# Tuning a minibinder against DnaJ, mutation by mutation

The target is the molecular chaperone DnaJ from Rhodocyclales, or possibly one domain of it: MSAQADTLERATCDECGDDFTRTAGEDWKRLCLPCWKASPAAKKSAPDRLAQLTAELAEARAEAARLRLRVLALELADAPPAIPPDMLRRLVRLCHPDRHGQSEAANQATAWLLAQRNRMENRE

The starting design is a 64-residue minibinder: SEEEALEIIKFLLKNIFKYAKEEGKSPEEAFELLKEIFPDYSEASLRALWDFFRDEIEEYLKNN

The predicted pose of the binder on its target:
Amino acid sequence: MSAQADTLERATCDECGDDFTRTAGEDWKRLCLPCWKASPAAKKSAPDRLAQLTAELAEARAEAARLRLRVLALELADAPPAIPPDMLRRLVRLCHPDRHGQSEAANQATAWLLAQRNRMENRE
Amino acid sequence: SEEEALEIIKFLLKNIFKYAKEEGKSPEEAFELLKEIFPDYSEASLRALWDFFRDEIEEYLKNN
Repeated sequence: MSAQADTLERATCDECGDDFTRTAGEDWKRLCLPCWKASPAAKKSAPDRLAQLTAELAEARAEAARLRLRVLALELADAPPAIPPDMLRRLVRLCHPDRHGQSEAANQATAWLLAQRNRMENRE
Repeated sequence: SEEEALEIIKFLLKNIFKYAKEEGKSPEEAFELLKEIFPDYSEASLRALWDFFRDEIEEYLKNN
């Protein structure tokens, strides 16, 4: 009793009429390989649809990220965060304009950080 | 303003990641530091902020 490989059977292609082989029980295979490759089902435009859907998803993700950033910016402007004092000192050192060529971004960030330090030192 | 707050946040993120890279920390370790700095913000909001700026920050770190 040797191990049974899949039993092959002959079938007739519905398109061209040529004989082809398939595994027994695969009655759903009605086309030879060349005709299957040429069939409209094999040439479907799924890659184009996938690309379109991927672009739409990317656009939706970008809008969601933009809205989340707007929420975060409004939260920061409305209620300054409670930054732990040792972290605040580290941030002031890291962002100081002297380390960044007096850039406007460094000036703005440092001014904001110092304002938070002053609020914390004054104790509410 | 909203635009000014975003620029401040972006600059802070760049410096936090530069600091973490200099300390040999992984990006996830840098994110944990971000959560310690801003404990009042939800992790989901901080993750979204980080993911939004991640490519720009990584390019900055390559050049600096």

The site is mostly helical. One stretch of the target presents L69, L72, A73 and L76 beside the charged R68 and E75. A proline-rich loop then leads to a surface bearing M87, R90, L94, C95, H100, A109 and W112.

All structures and binding outcomes here are computed rather than measured. Each candidate is built on the current lead, which at first is the starting design, a binder with no reliable placement on the target.

## L33->K + F38->M

How is predicted binding affected by L33->K + F38->M? Negatively. The binder gains a charge in helix 2 and loses an aromatic ring in the following loop. Neither version can be placed with confidence, so contacts cannot explain the decline.

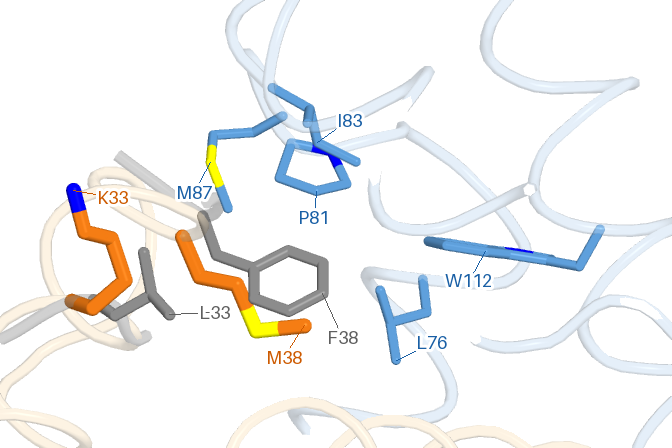
L33->K + F38->M near target P81, I83 and M87, with old side chains gray, new ones orange and target residues blue. Dashes in these pictures mark polar contacts in a single prediction; a bond that most other predictions lack is treated as absent in the text.

## F11->Q

Does F11->Q improve the fit to the target? No, predicted binding worsens. A polar amide replaces a hydrophobic ring in binder helix 1, but the placement is still uncertain, and so is the cause. The starting design remains the current lead.

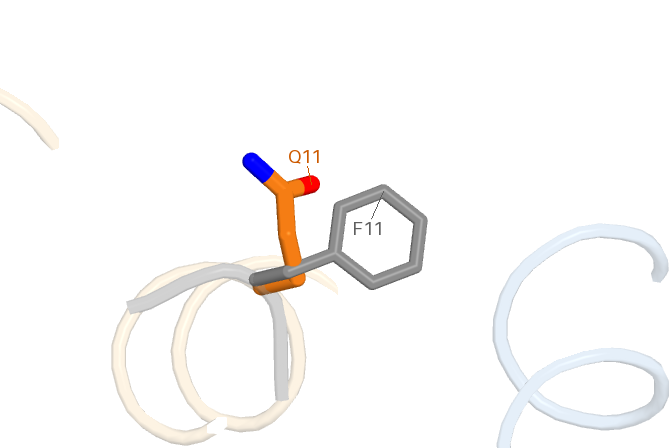
F11->Q, with the old binder laid onto the new pose and no target residue close enough to draw.

## E2->P + A5->L

Does E2->P + A5->L loosen the binder's hold? No, the modelled hold becomes firmer, and a definite binding position emerges. In helix 1, L5 nestles against target A73, L76, A77 and W112, while P2 grazes A73 and L74.

Leucine plausibly fills hydrophobic space that alanine cannot reach, and proline often suits the start of a helix. Neither is tested alone, and both carry forward.

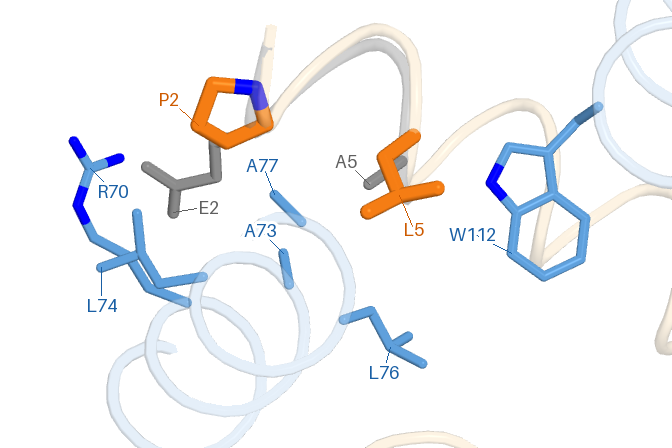
E2->P + A5->L beside target A73, L74, L76, A77 and W112.

## F11->W + Y19->L

Will F11->W + Y19->L let the binder engage more strongly? No, less strongly, the prediction says. W11 meets the same target residues as F11: C95, H100, A105, A106 and A109. Further along helix 1, L19 keeps target L94 but loses tyrosine's packing and hydrogen bond with R90. That loss is a likely cost, though the bulkier tryptophan may contribute. Both are dropped.

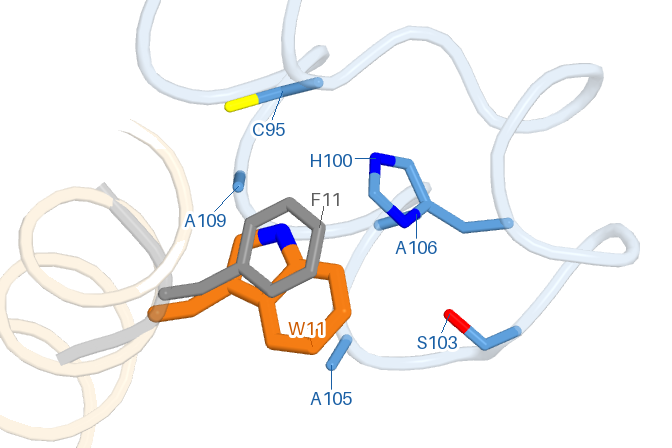
F11->W among target C95, H100, A105, A106 and A109.

## L33->Q + Y60->S

What does L33->Q + Y60->S do to predicted binding? It weakens it. Binder L33 rests on target M87, whereas Q33 only skims R90. In helix 3, S60 gives up a faint contact with target H100, and elsewhere binder Y19 stops packing against R90. Reduced hydrophobic contact may be responsible, and the current lead stands.

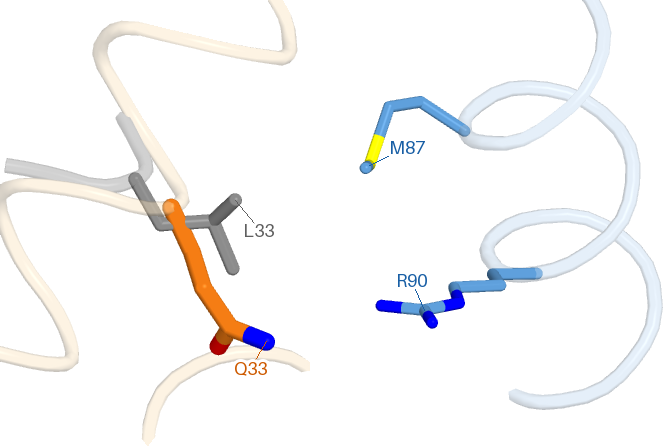
L33->Q next to target M87 and R90.

## I37->T

Does I37->T make the interface more complementary? Yes, computed binding improves. In helix 2, isoleucine leans on target M87, while the smaller threonine lightly brushes A82, I83, P84, M87 and L91. Binder F38 also gains target I83, and binder F52 gains R66. Trimming this side chain may let its neighbors settle closer, and T37 joins the current lead.

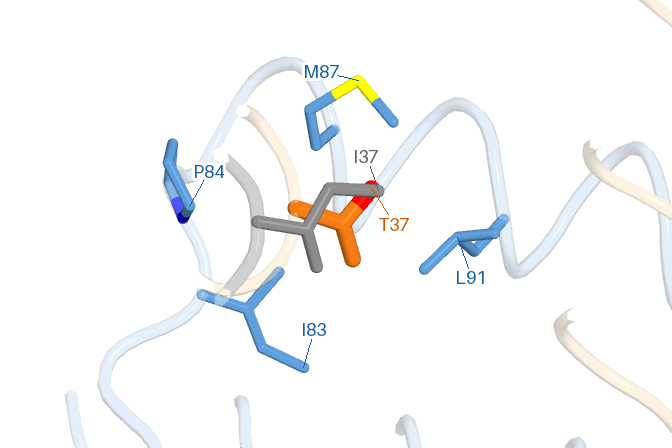
I37->T facing target I83, P84, M87 and L91.

## D40->N + Y41->L + Y60->R

Does D40->N + Y41->L + Y60->R weaken the grip on the target? Yes, the predicted grip is reduced. In the binder's loop, L41 retains target L72 and L76 but misses P81, and N40 only grazes P80, P81 and A82. R60 loses the light touch on target H100.

Aromatic rings sit well against proline, so Y41 may be missed, although the combination leaves that unproven. None is kept.

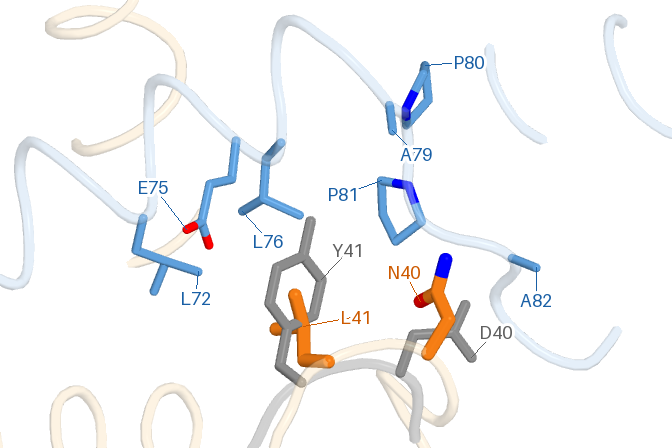
D40->N + Y41->L near target L72, L76, P80, P81 and A82.

## L33->E + Y41->H

Will L33->E + Y41->H strengthen engagement? No, it is expected to weaken. Binder E33 lies against target M87 and forms a salt bridge with R90, and binder H41 hydrogen-bonds to E75. But H41 lacks tyrosine's contacts with L76 and P81, and binder F38 lets go of P81 and I83. The new polar links apparently fail to repay the lost packing, so the current lead stays.

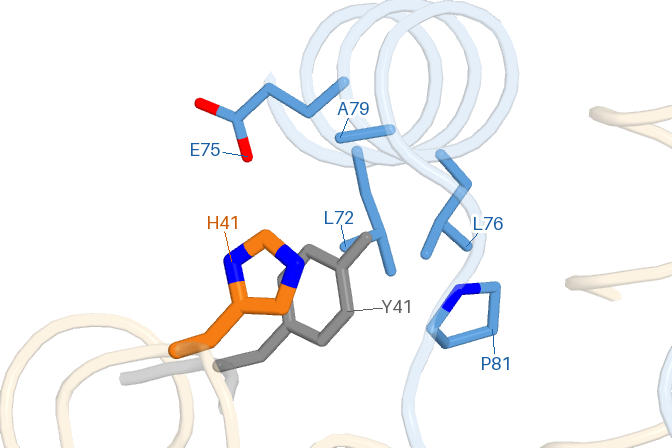
Y41->H beside target L72, E75, L76 and P81.

## I8->S

How does I8->S affect modelled binding? Negatively. From helix 1, isoleucine spans target Q108, A109 and W112, while serine reaches only A109. A small polar group probably covers the tryptophan poorly, and I8 is retained.

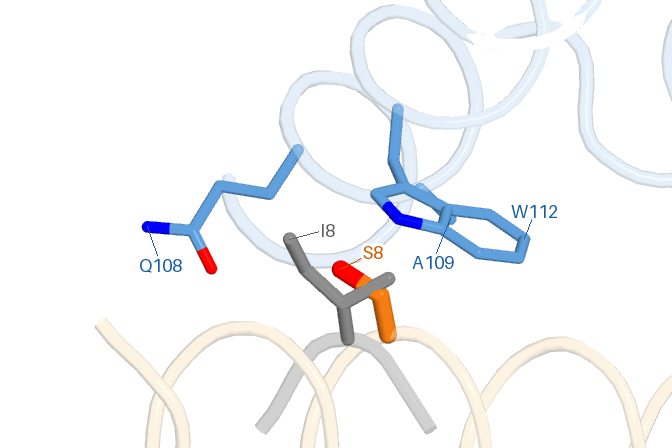
I8->S opposite target Q108, A109 and W112.

## A48->R

Does A48->R give a better match to the target? No, predicted binding is about the same. Alanine in helix 3 sits against target R68, whereas arginine finds no lasting partner, perhaps avoiding the like charge. Binder L49 also loses target L69, at little apparent cost. The mutation is not adopted here.

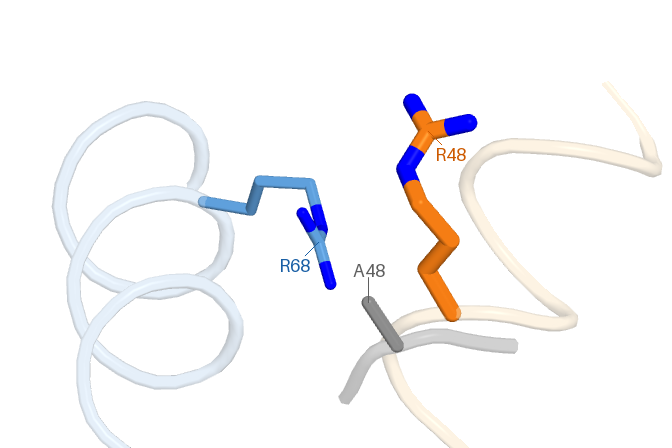
A48->R near target R68.

## L12->I + Y60->F

Does L12->I + Y60->F reduce the binder's hold? No, the computed hold is essentially unaffected. I12 keeps leucine's contacts with target W112 and L113 and adds L91, while F60 loses the marginal contact with H100. Both swaps are conservative, which may explain the tie. The current lead is unchanged.

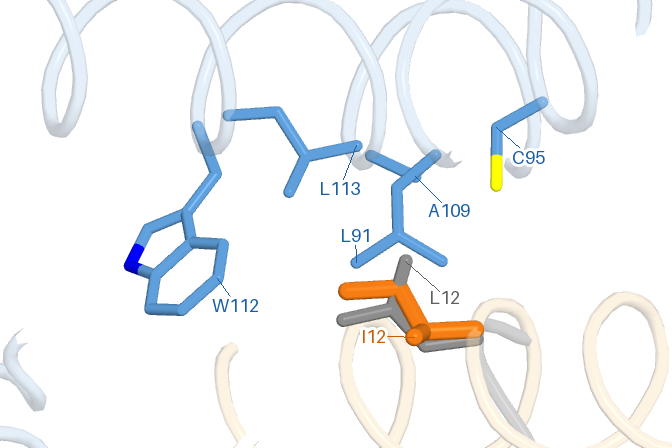
L12->I among target L91, W112 and L113.

## E4->R + S45->T + A48->R

Will E4->R + S45->T + A48->R help the binder engage? Yes, it is predicted to bind more strongly. Binder R48 now lies along target L72 and forms a salt bridge with E75. Position 45 shifts its light contact from target R68 to L72 and L76, and R4 just reaches Q108, where E4 had no stable partner.

Since A48->R alone makes little difference, its companions either help it find E75 or contribute in their own right. All three enter the current lead.

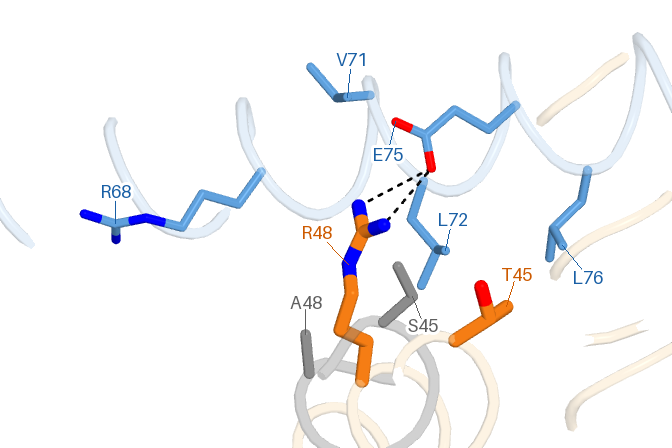
S45->T + A48->R facing target R68, L72, E75 and L76.

## E28->D + D40->G + F52->A

How is binding affected by E28->D + D40->G + F52->A? In the prediction, hardly at all. Position 28 stays off the interface, and G40 sheds only a glancing contact with target A82. F52 covers target R68, L69 and L72, while A52 merely skims L69. New packing by binder F53 on L69 and L33 on M87 may compensate. The set is left behind.

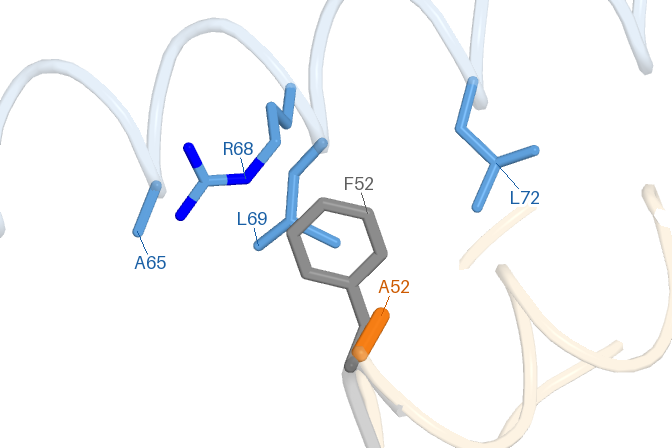
F52->A beside target A65, R68, L69 and L72.

## D40->H

Does D40->H improve complementarity? No, modelled binding is about level. Either side chain only brushes target A82, suggesting a peripheral position. Binder I9 gains target P81 and binder Y41 hydrogen-bonds to the backbone of A79, but without a clear benefit, so D40 stays.

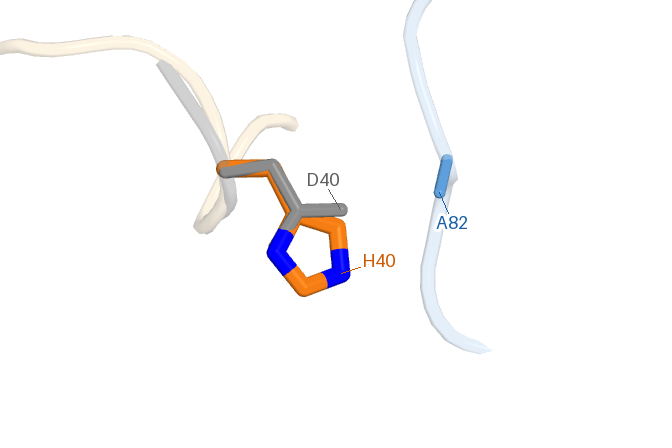
D40->H next to target A82.

## I8->N + T37->D + F38->Y

Does I8->N + T37->D + F38->Y loosen the hold? Yes, the predicted hold is far weaker, and the binder can no longer be placed reliably. In the current lead, I8 meets target Q108, A109 and W112, T37 meets M87, and F38 meets P81 and I83. Making all three more polar probably disrupts these largely hydrophobic patches, though no single mutation can be blamed. All are discarded.

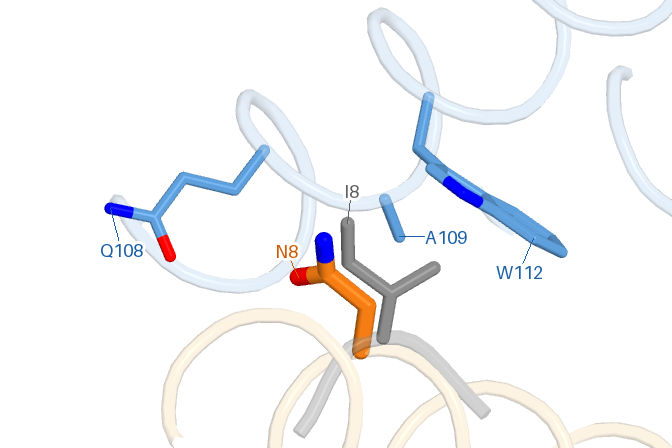
I8->N with target Q108, A109 and W112.

## F11->M

Will F11->M make the binder engage more tightly? No, less tightly, as computed. Methionine keeps target A105, A106 and A109 but loses C95 and H100, and binder I8 slips off Q108. A flexible chain seems to fill this pocket less well than a flat ring, so F11 remains.

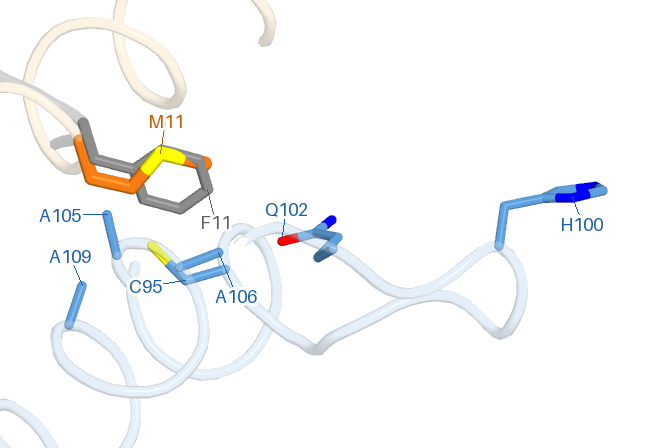
F11->M among target C95, H100, A105, A106 and A109.

## What this target wants

The best design carries E2->P + E4->R + A5->L + I37->T + S45->T + A48->R. It has a confidently modelled interface and is predicted to bind far better than the start.

Its sequence is: SPERLLEIIKFLLKNIFKYAKEEGKSPEEAFELLKETFPDYSEATLRRLWDFFRDEIEEYLKNN

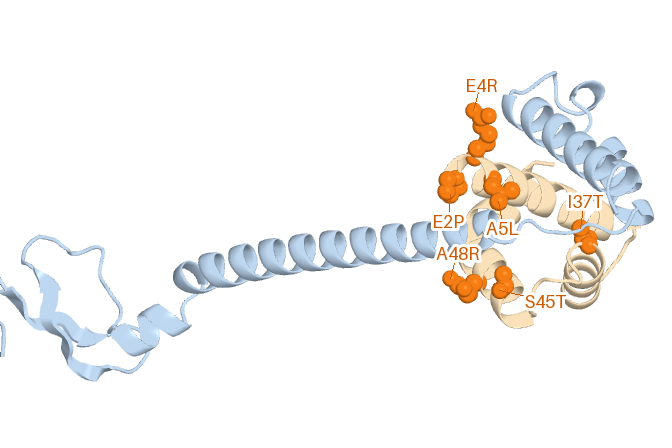
The final complex, with the target pale blue, the binder pale orange and side chains that differ from the start as orange spheres.

The predictions favor a hydrophobic face on binder helix 1: L5 and I8 against target W112, leucine or isoleucine at 12, and phenylalanine at 11 beside target C95 and H100. Binder N15 adds a hydrogen bond to H100, and Y19 covers R90 and L94.

Further along, they favor a compact threonine at binder position 37 and the rings of F38 and Y41 against target P81. Binder R48 pairs with target E75, though only in the company of R4 and T45. Binder positions 28, 40 and even 52 appear more forgiving.

They disfavor serine at binder position 8, glutamine or methionine at 11, and the tested combinations that make L33 polar or replace Y19 or Y41. On this surface, a new salt bridge or hydrogen bond looks like a poor trade when it costs hydrophobic packing around the target's loop.